Scientist: The target is a phosphotyrosine protein phosphatase I domain-containing protein from Streptomyces.

Target sequence: MTAFEVLFVCTGNRHRSPVAERLLAAALPEPDFHVRSAGTEARPAPLDAVTRAIIAELGAEAGDFTARRLRAGHVERADLVLGLERCHRDAAVRLPWCPRRCRR

Starting minibinder sequence: MKFKKKKRRRRFKKRNKFLRPFIRYVYDAPTGDPNNPKKITDEELEELVDDFMEALDEAYEAKKNGKKKPPPKRALIFDPDDGLKIIFFK

Predicted complex (target, then binder):
Amino acid sequence: MTAFEVLFVCTGNRHRSPVAERLLAAALPEPDFHVRSAGTEARPAPLDAVTRAIIAELGAEAGDFTARRLRAGHVERADLVLGLERCHRDAAVRLPWCPRRCRR
Amino acid sequence: MKFKKKKRRRRFKKRNKFLRPFIRYVYDAPTGDPNNPKKITDEELEELVDDFMEALDEAYEAKKNGKKKPPPKRALIFDPDDGLKIIFFK
């Protein structure tokens, strides 16, 4: 069985979703779970120092991270997609692979 | 303590020190008015943590038990106004 993959979606993939990703990844047992994130308007970029500090203050590890643009393949591989706001969920469901129910 | 089913929750509970900050961060980090942030109480936080872990465990077990077919895709939505919602895709 492949790992259960969770995908967080936000706009830039620079601040909120990286923090959520690293906290949930720390909370869930490996190798059973993989937690990933992507942004609807993201451009490749490392985490800034403020975001790294937030992750560290919460006791998790940022590691190597690069912001990435949300693609249909990310949604297809995910077993669970979490939008931080309704618009982020709606963007994920508009990708070609998305089920009909979530397009509403 | 008589309920053996709590052993599955114990596995997730061992990582509980990150789970509460995760739920609080996602739930308390609204994009709305910074002068009027929504805050959850400690009691609400514990309920959200329990609900989230139950939903996640059910989704995990469904994938594990249904791997003879492609598992259905699922979404879990954190809505600060409406609470935790699970939407099953397909």

All structures and binding effects here are computed, not measured.

The first trial mutates the binder with Y60P/I87L. Tyr60, in helix 2, rests against target Met1, Phe4, Asp32 and Phe33, while Ile87, in strand 2, grazes target Arg89. What happens?

Colleague: Computed binding goes down, and no reliable pose emerges. Proline probably disturbs the helix as well as removing an aromatic ring, though the two mutations aren't separated.

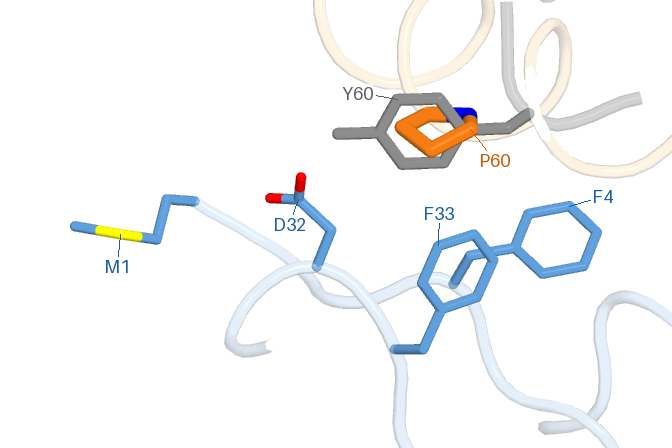
Y60P near target Met1, Phe4, Asp32 and Phe33, with the old side chain gray, the new one orange and target residues blue. Dashes in these pictures mark polar contacts in a single prediction; only those that persist from model to model count as bonds in the text.

Scientist: What about R11E/P21K, in helix 1? Arg11 only brushes target Asp32, and Pro21 does the same with target Leu23.

Colleague: Computed binding goes up, making this the running best. Glu11 has no lasting contact, but Lys21 lies against target Leu23 and Leu58 and hydrogen-bonds to the Leu58 backbone. Those contacts and the removal of a helical proline plausibly help, although R11E may contribute.

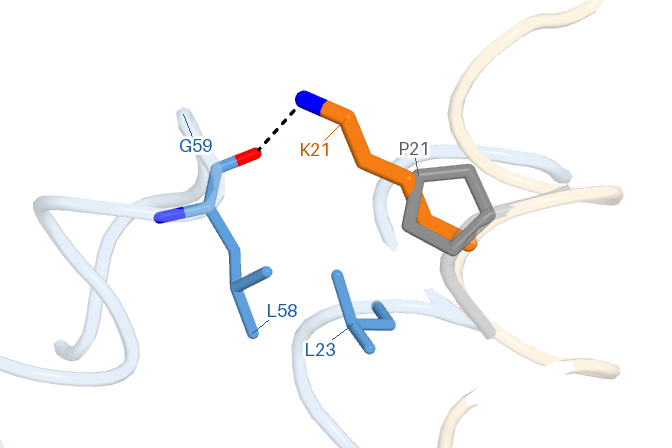
P21K beside target Leu23, Leu58 and Gly59.

Scientist: On that design comes F22W/L56I. Phe22 nestles among target Phe8, Ala20, Leu23 and Leu24, and Leu56, in helix 2, meets target Phe4, Leu28 and Phe33.

Colleague: That pair sends computed binding far down, with no dependable pose. Tryptophan may be too bulky for this hydrophobic patch, and beta-branched isoleucine may suit the helix less well.

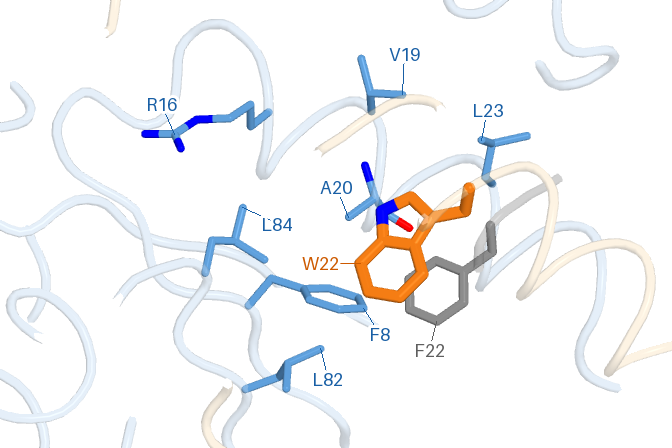
F22W among target residues including Phe8, Ala20, Leu23 and Leu82.

Scientist: And L56V alone, shortening the leucine that meets target Phe4, Leu28 and Phe33?

Colleague: Computed binding holds about level, so Leu56 stays. Valine reaches only Phe33, while binder Met53 picks up target Leu28, which may compensate.

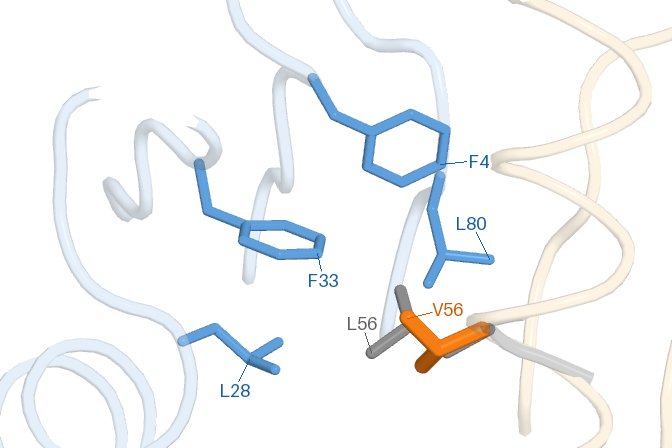
L56V with target Phe4, Leu28, Phe33 and Leu80.

Scientist: Next is K21R/K64R. Lys21 contacts target Leu23 and Leu58, and Lys64, in helix 2, touches target Met1.

Colleague: There is little change in computed binding, and neither is kept. Arg21 retains the hydrogen bond to target Leu58 without the packing, and Arg64 has no stable partner. The lost contacts seem to matter little.

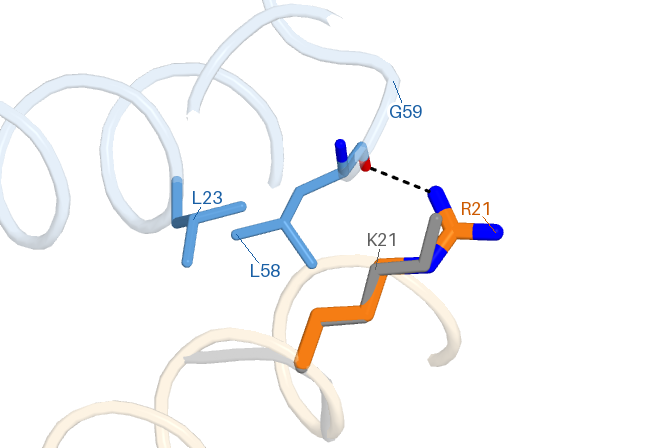
K21R near target Leu23, Leu58 and Gly59.

Scientist: How does F22L/Y25R fare? Phe22 sits in the patch around target Phe8, and Tyr25, a helical turn away, covers target Arg16, Val19, Ala20 and Leu23.

Colleague: Computed binding goes down sharply, and the binder can't be placed with confidence. Arg25 would bring positive charge near target Arg16 and a nonpolar surface. That is a plausible cause, but this pair alone can't assign blame.

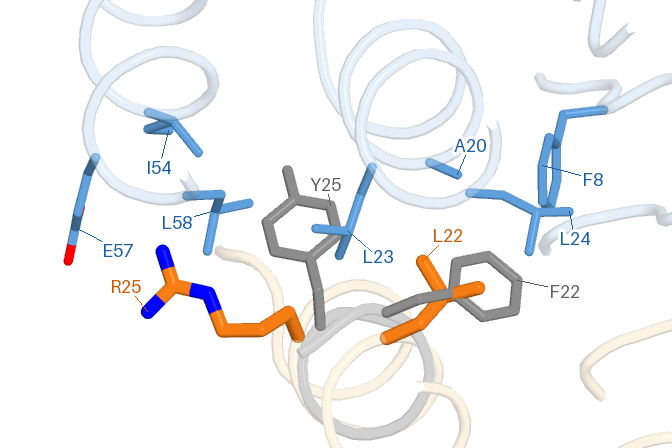
F22L/Y25R with target residues including Phe8, Leu23, Leu24 and Glu57.

Scientist: Then F22R/I77D changes that same phenylalanine along with Ile77, which leans on target Arg89 from strand 1.

Colleague: Computed binding again goes far down, without a trustworthy pose. Aspartate might complement Arg89, but burying arginine among the target's hydrophobic residues is probably costly.

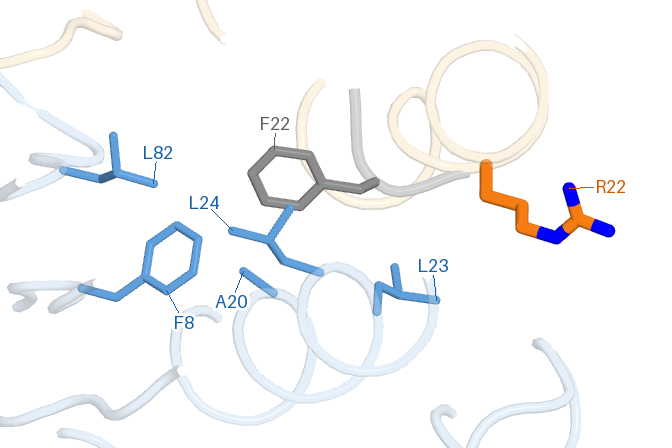
F22R laid onto the earlier design's pose, with target Phe8, Ala20, Leu23, Leu24 and Leu82.

Scientist: What of F18E/K21L? Phe18, in helix 1, spans target Ala26, Ala27, Gly59 and Ala60, while Lys21 touches target Leu23 and bonds to Leu58.

Colleague: Down goes computed binding. Glu18 keeps only Ala26 and Ala27, and Leu21 skims its partners with no hydrogen bond. Both loosen the hold on the target stretch from Leu58 to Ala60, which may explain it.

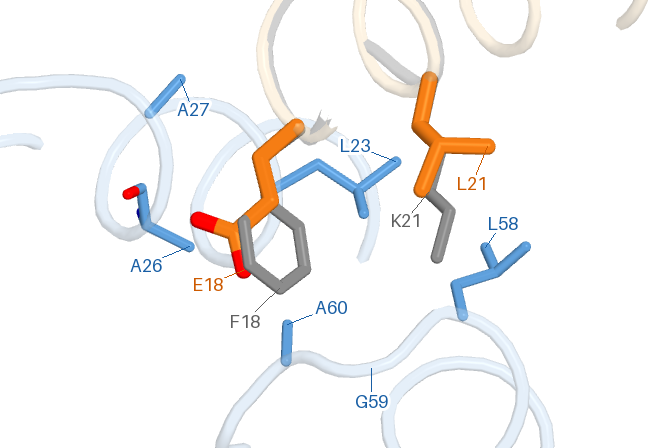
F18E/K21L near target Leu23, Ala26, Ala27, Leu58, Gly59 and Ala60.

Scientist: Now N16H, in helix 1. Asn16 touches target Ala27 and hydrogen-bonds to its backbone.

Colleague: Computed binding is essentially unchanged, and so the running best stands. His16 makes no persistent contact, while binder Leu19 now meets Ala27. The hydrogen bond appears dispensable.

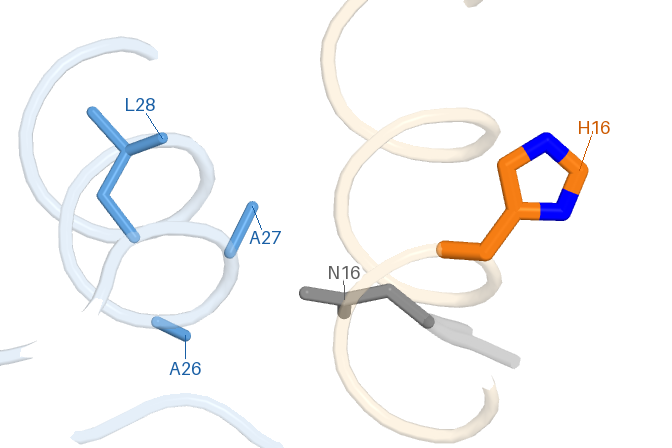
N16H near target Ala26, Ala27 and Leu28.

Scientist: What does I77H do? The isoleucine's only partner is target Arg89.

Colleague: It takes computed binding up, and His77 joins the running best. Histidine contacts target Glu85, Arg86 and Arg89 and hydrogen-bonds to Arg89, while binder Phe22 and Phe78 gain contact with target Leu82. A polar ring seems to suit this charged patch better than a hydrocarbon.

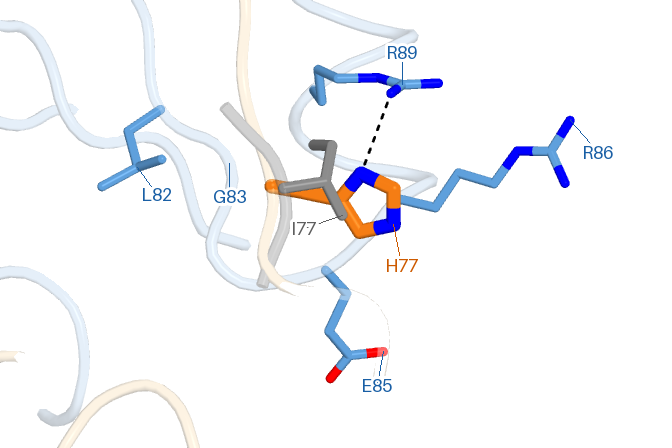
I77H with target Leu82, Gly83, Glu85, Arg86 and Arg89.

Scientist: Next, Y25F/L56M. Tyr25 covers target Arg16, Val19, Ala20 and Leu23, and Leu56 meets target Phe4, Leu28 and Phe33.

Colleague: Computed binding stays about the same, and neither is adopted. Phe25 keeps the same partners, suggesting the hydroxyl is unnecessary. Met56 trades target Phe4 for Val6 and Leu80, another hydrophobic fit.

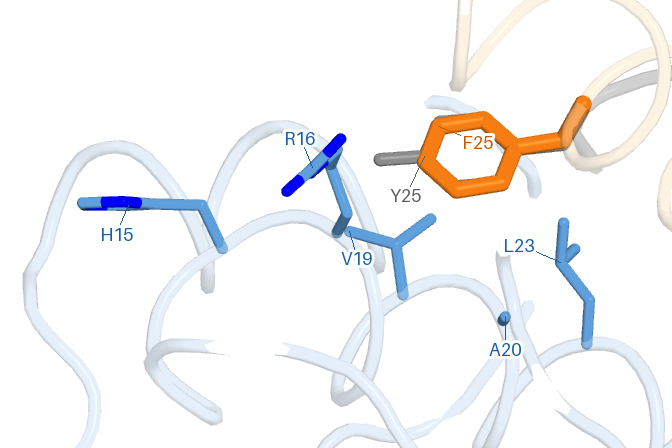
Y25F beside target His15, Arg16, Val19, Ala20 and Leu23.

Scientist: And R74A? Arg74, in strand 1, pairs with target Val81 through a backbone hydrogen bond.

Colleague: With alanine, computed binding goes down. The backbone bond survives, so the contacts don't explain the loss.

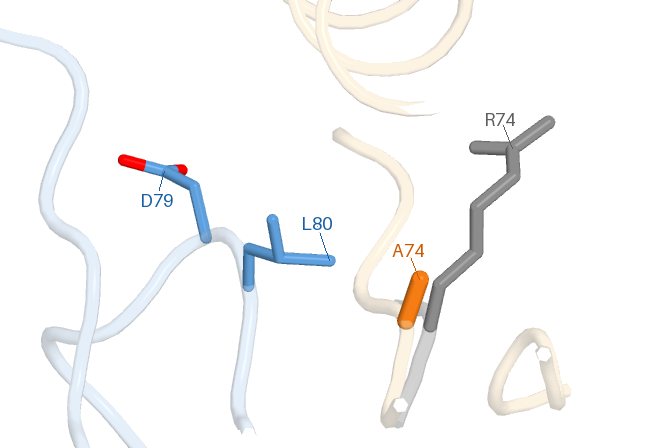
R74A near target Asp79 and Leu80.

Scientist: Then comes Y60K/H77N. Tyr60 rests on target Met1, Phe4 and Phe33, and His77 engages target Glu85, Arg86 and Arg89.

Colleague: Computed binding goes down, and the binder shifts. Lys60 keeps Phe4 and Phe33, but Asn77 has no steady partner. A new salt bridge from binder Asp82 to target Arg89 apparently can't make up for the two lost rings.

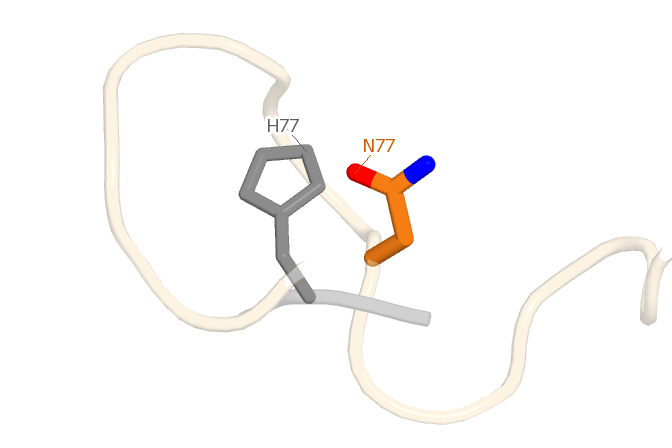
H77N, with the old binder laid onto the new pose.

Scientist: How about K64I/L76Q? Lys64 touches target Met1. Leu76, in strand 1, lies against target Leu80 and Leu82, with backbone hydrogen bonds to Val81 and Gly83.

Colleague: The pair brings computed binding down. The pose moves, and neither new residue holds a contact. Polar glutamine probably fits poorly against those leucines and unsettles the strand pairing, though K64I may share the blame.

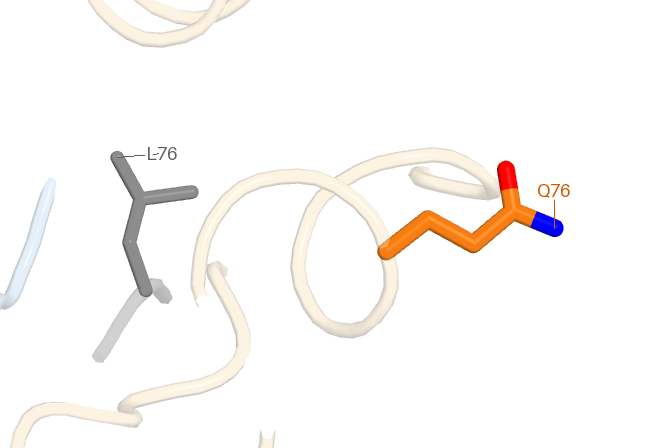
L76Q, with the old binder superimposed on the new pose.

Scientist: Next is P30M/F52W. Pro30, in a loop, just reaches target Arg16, and Phe52, in helix 2, contacts target Leu24.

Colleague: Computed binding goes down here, with another shift in pose. Met30 finds target Leu84 and Trp52 moves to Leu82, which binder Phe22 loses. The larger ring may crowd the interface, but the loop change could matter too.

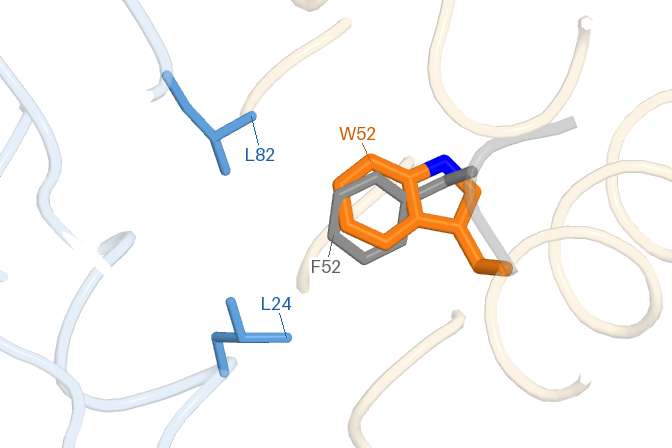
F52W with target Leu24 and Leu82.

Scientist: What about R74P/K85R? Arg74 has its backbone bond to target Val81, and Lys85, in strand 2, grazes target Arg89.

Colleague: Computed binding goes down. Pro74 loses that bond, binder Lys73 loses its bonds to target Val75 and Glu76, and Arg85 merely brushes target Gly83 and Leu84. Proline likely distorts the strand, although R74A suggests that losing arginine is itself costly.

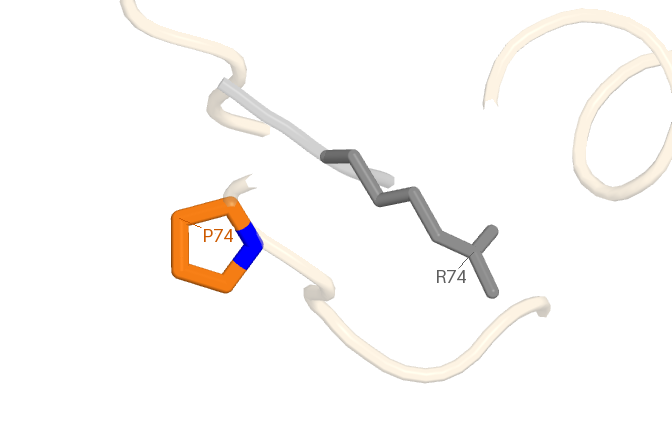
R74P, with the old binder overlaid on the new pose.

Scientist: Now F22L/I87V. Phe22 contacts target Phe8, Ala20, Leu23, Leu24 and Leu82, and Ile87 sits against target Arg89 and Val93.

Colleague: Computed binding goes up, and both enter the running best. Leu22 keeps all those partners except Leu82, which binder Phe52 takes over, and Val87 keeps Arg89. Smaller side chains may let the surfaces settle together, though neither mutation is isolated. Since leucine is tolerated here, Y25R looks the likelier cause of the F22L/Y25R drop.

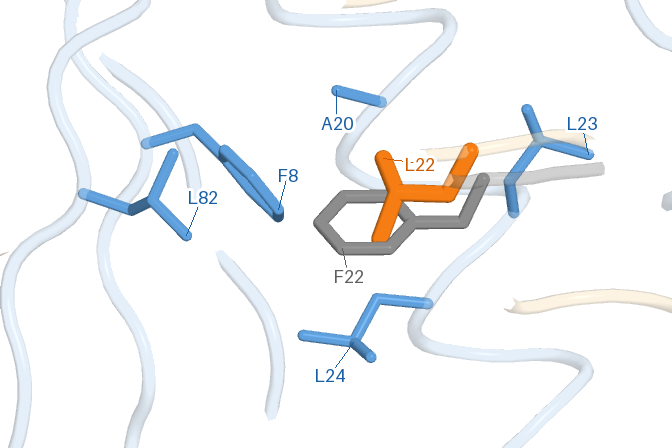
F22L among target Phe8, Ala20, Leu23, Leu24 and Leu82.

Scientist: And L22F/L76V? Leu22 occupies the patch around target Phe8, and Leu76 lies against target Leu80 and Leu82.

Colleague: That moves computed binding down. Phe22 has the same partners as leucine, while Val76 keeps its backbone bonds and Leu82 but misses Leu80. Valine's shorter reach may be responsible, as may the restored ring.

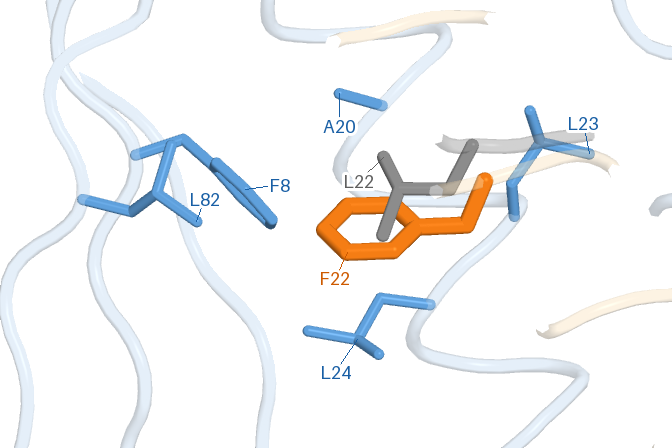
L22F among target Phe8, Ala20, Leu23, Leu24 and Leu82.

Scientist: What about L56M/L76V? Leu56 now touches target Phe4 and Leu28, and Leu76 still meets target Leu80 and Leu82.

Colleague: Computed binding goes down again. Met56 reaches target Leu28, Phe33 and Leu80, and Val76 once more loses Leu80. Methionine was tolerated earlier alongside Y25F, so L76V is the stronger suspect.

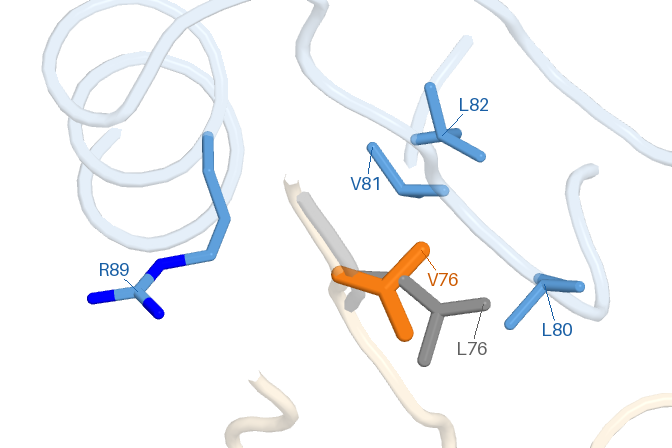
L76V with target Leu80, Val81, Leu82 and Arg89.

Scientist: Which design is best overall?

Colleague: The one carrying R11E/P21K/F22L/I77H/I87V. Its computed binding is far above the start's, and its interface is predicted with confidence.

Final sequence: MKFKKKKRRREFKKRNKFLRKLIRYVYDAPTGDPNNPKKITDEELEELVDDFMEALDEAYEAKKNGKKKPPPKRALHFDPDDGLKIVFFK

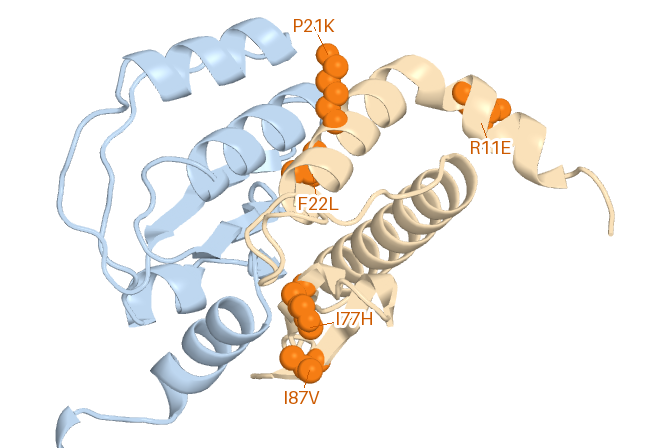
The final complex, with the target pale blue, the binder pale orange and side chains that differ from the start as orange spheres.

Scientist: So what does this target want from a binder?

Colleague: The predictions favor two helices with hydrophobic faces, next to a strand that pairs with the backbone of target Val81 and Gly83. On that strand they favor arginine at 74, a leucine at 76 that reaches both target Leu80 and Leu82, and a hydrogen-bonding histidine at 77 facing target Glu85, Arg86 and Arg89.

In helix 1, they favor leucine or phenylalanine at 22 for the patch around target Phe8, aromatic rings at 18 and 25, and a long hydrogen-bond donor at 21 for the target's Leu58 backbone. In helix 2, the best design keeps Phe52 and Tyr60 against hydrophobic residues and Lys63 in a salt bridge with target Asp79, while position 56 accepts leucine, valine or methionine.

They disfavor charge at 18, 22 or 25, tryptophan at 22 or 52, proline at 60 or 74, and a shorter or polar residue at 76. Those warnings come from paired mutations, so each remains an inference.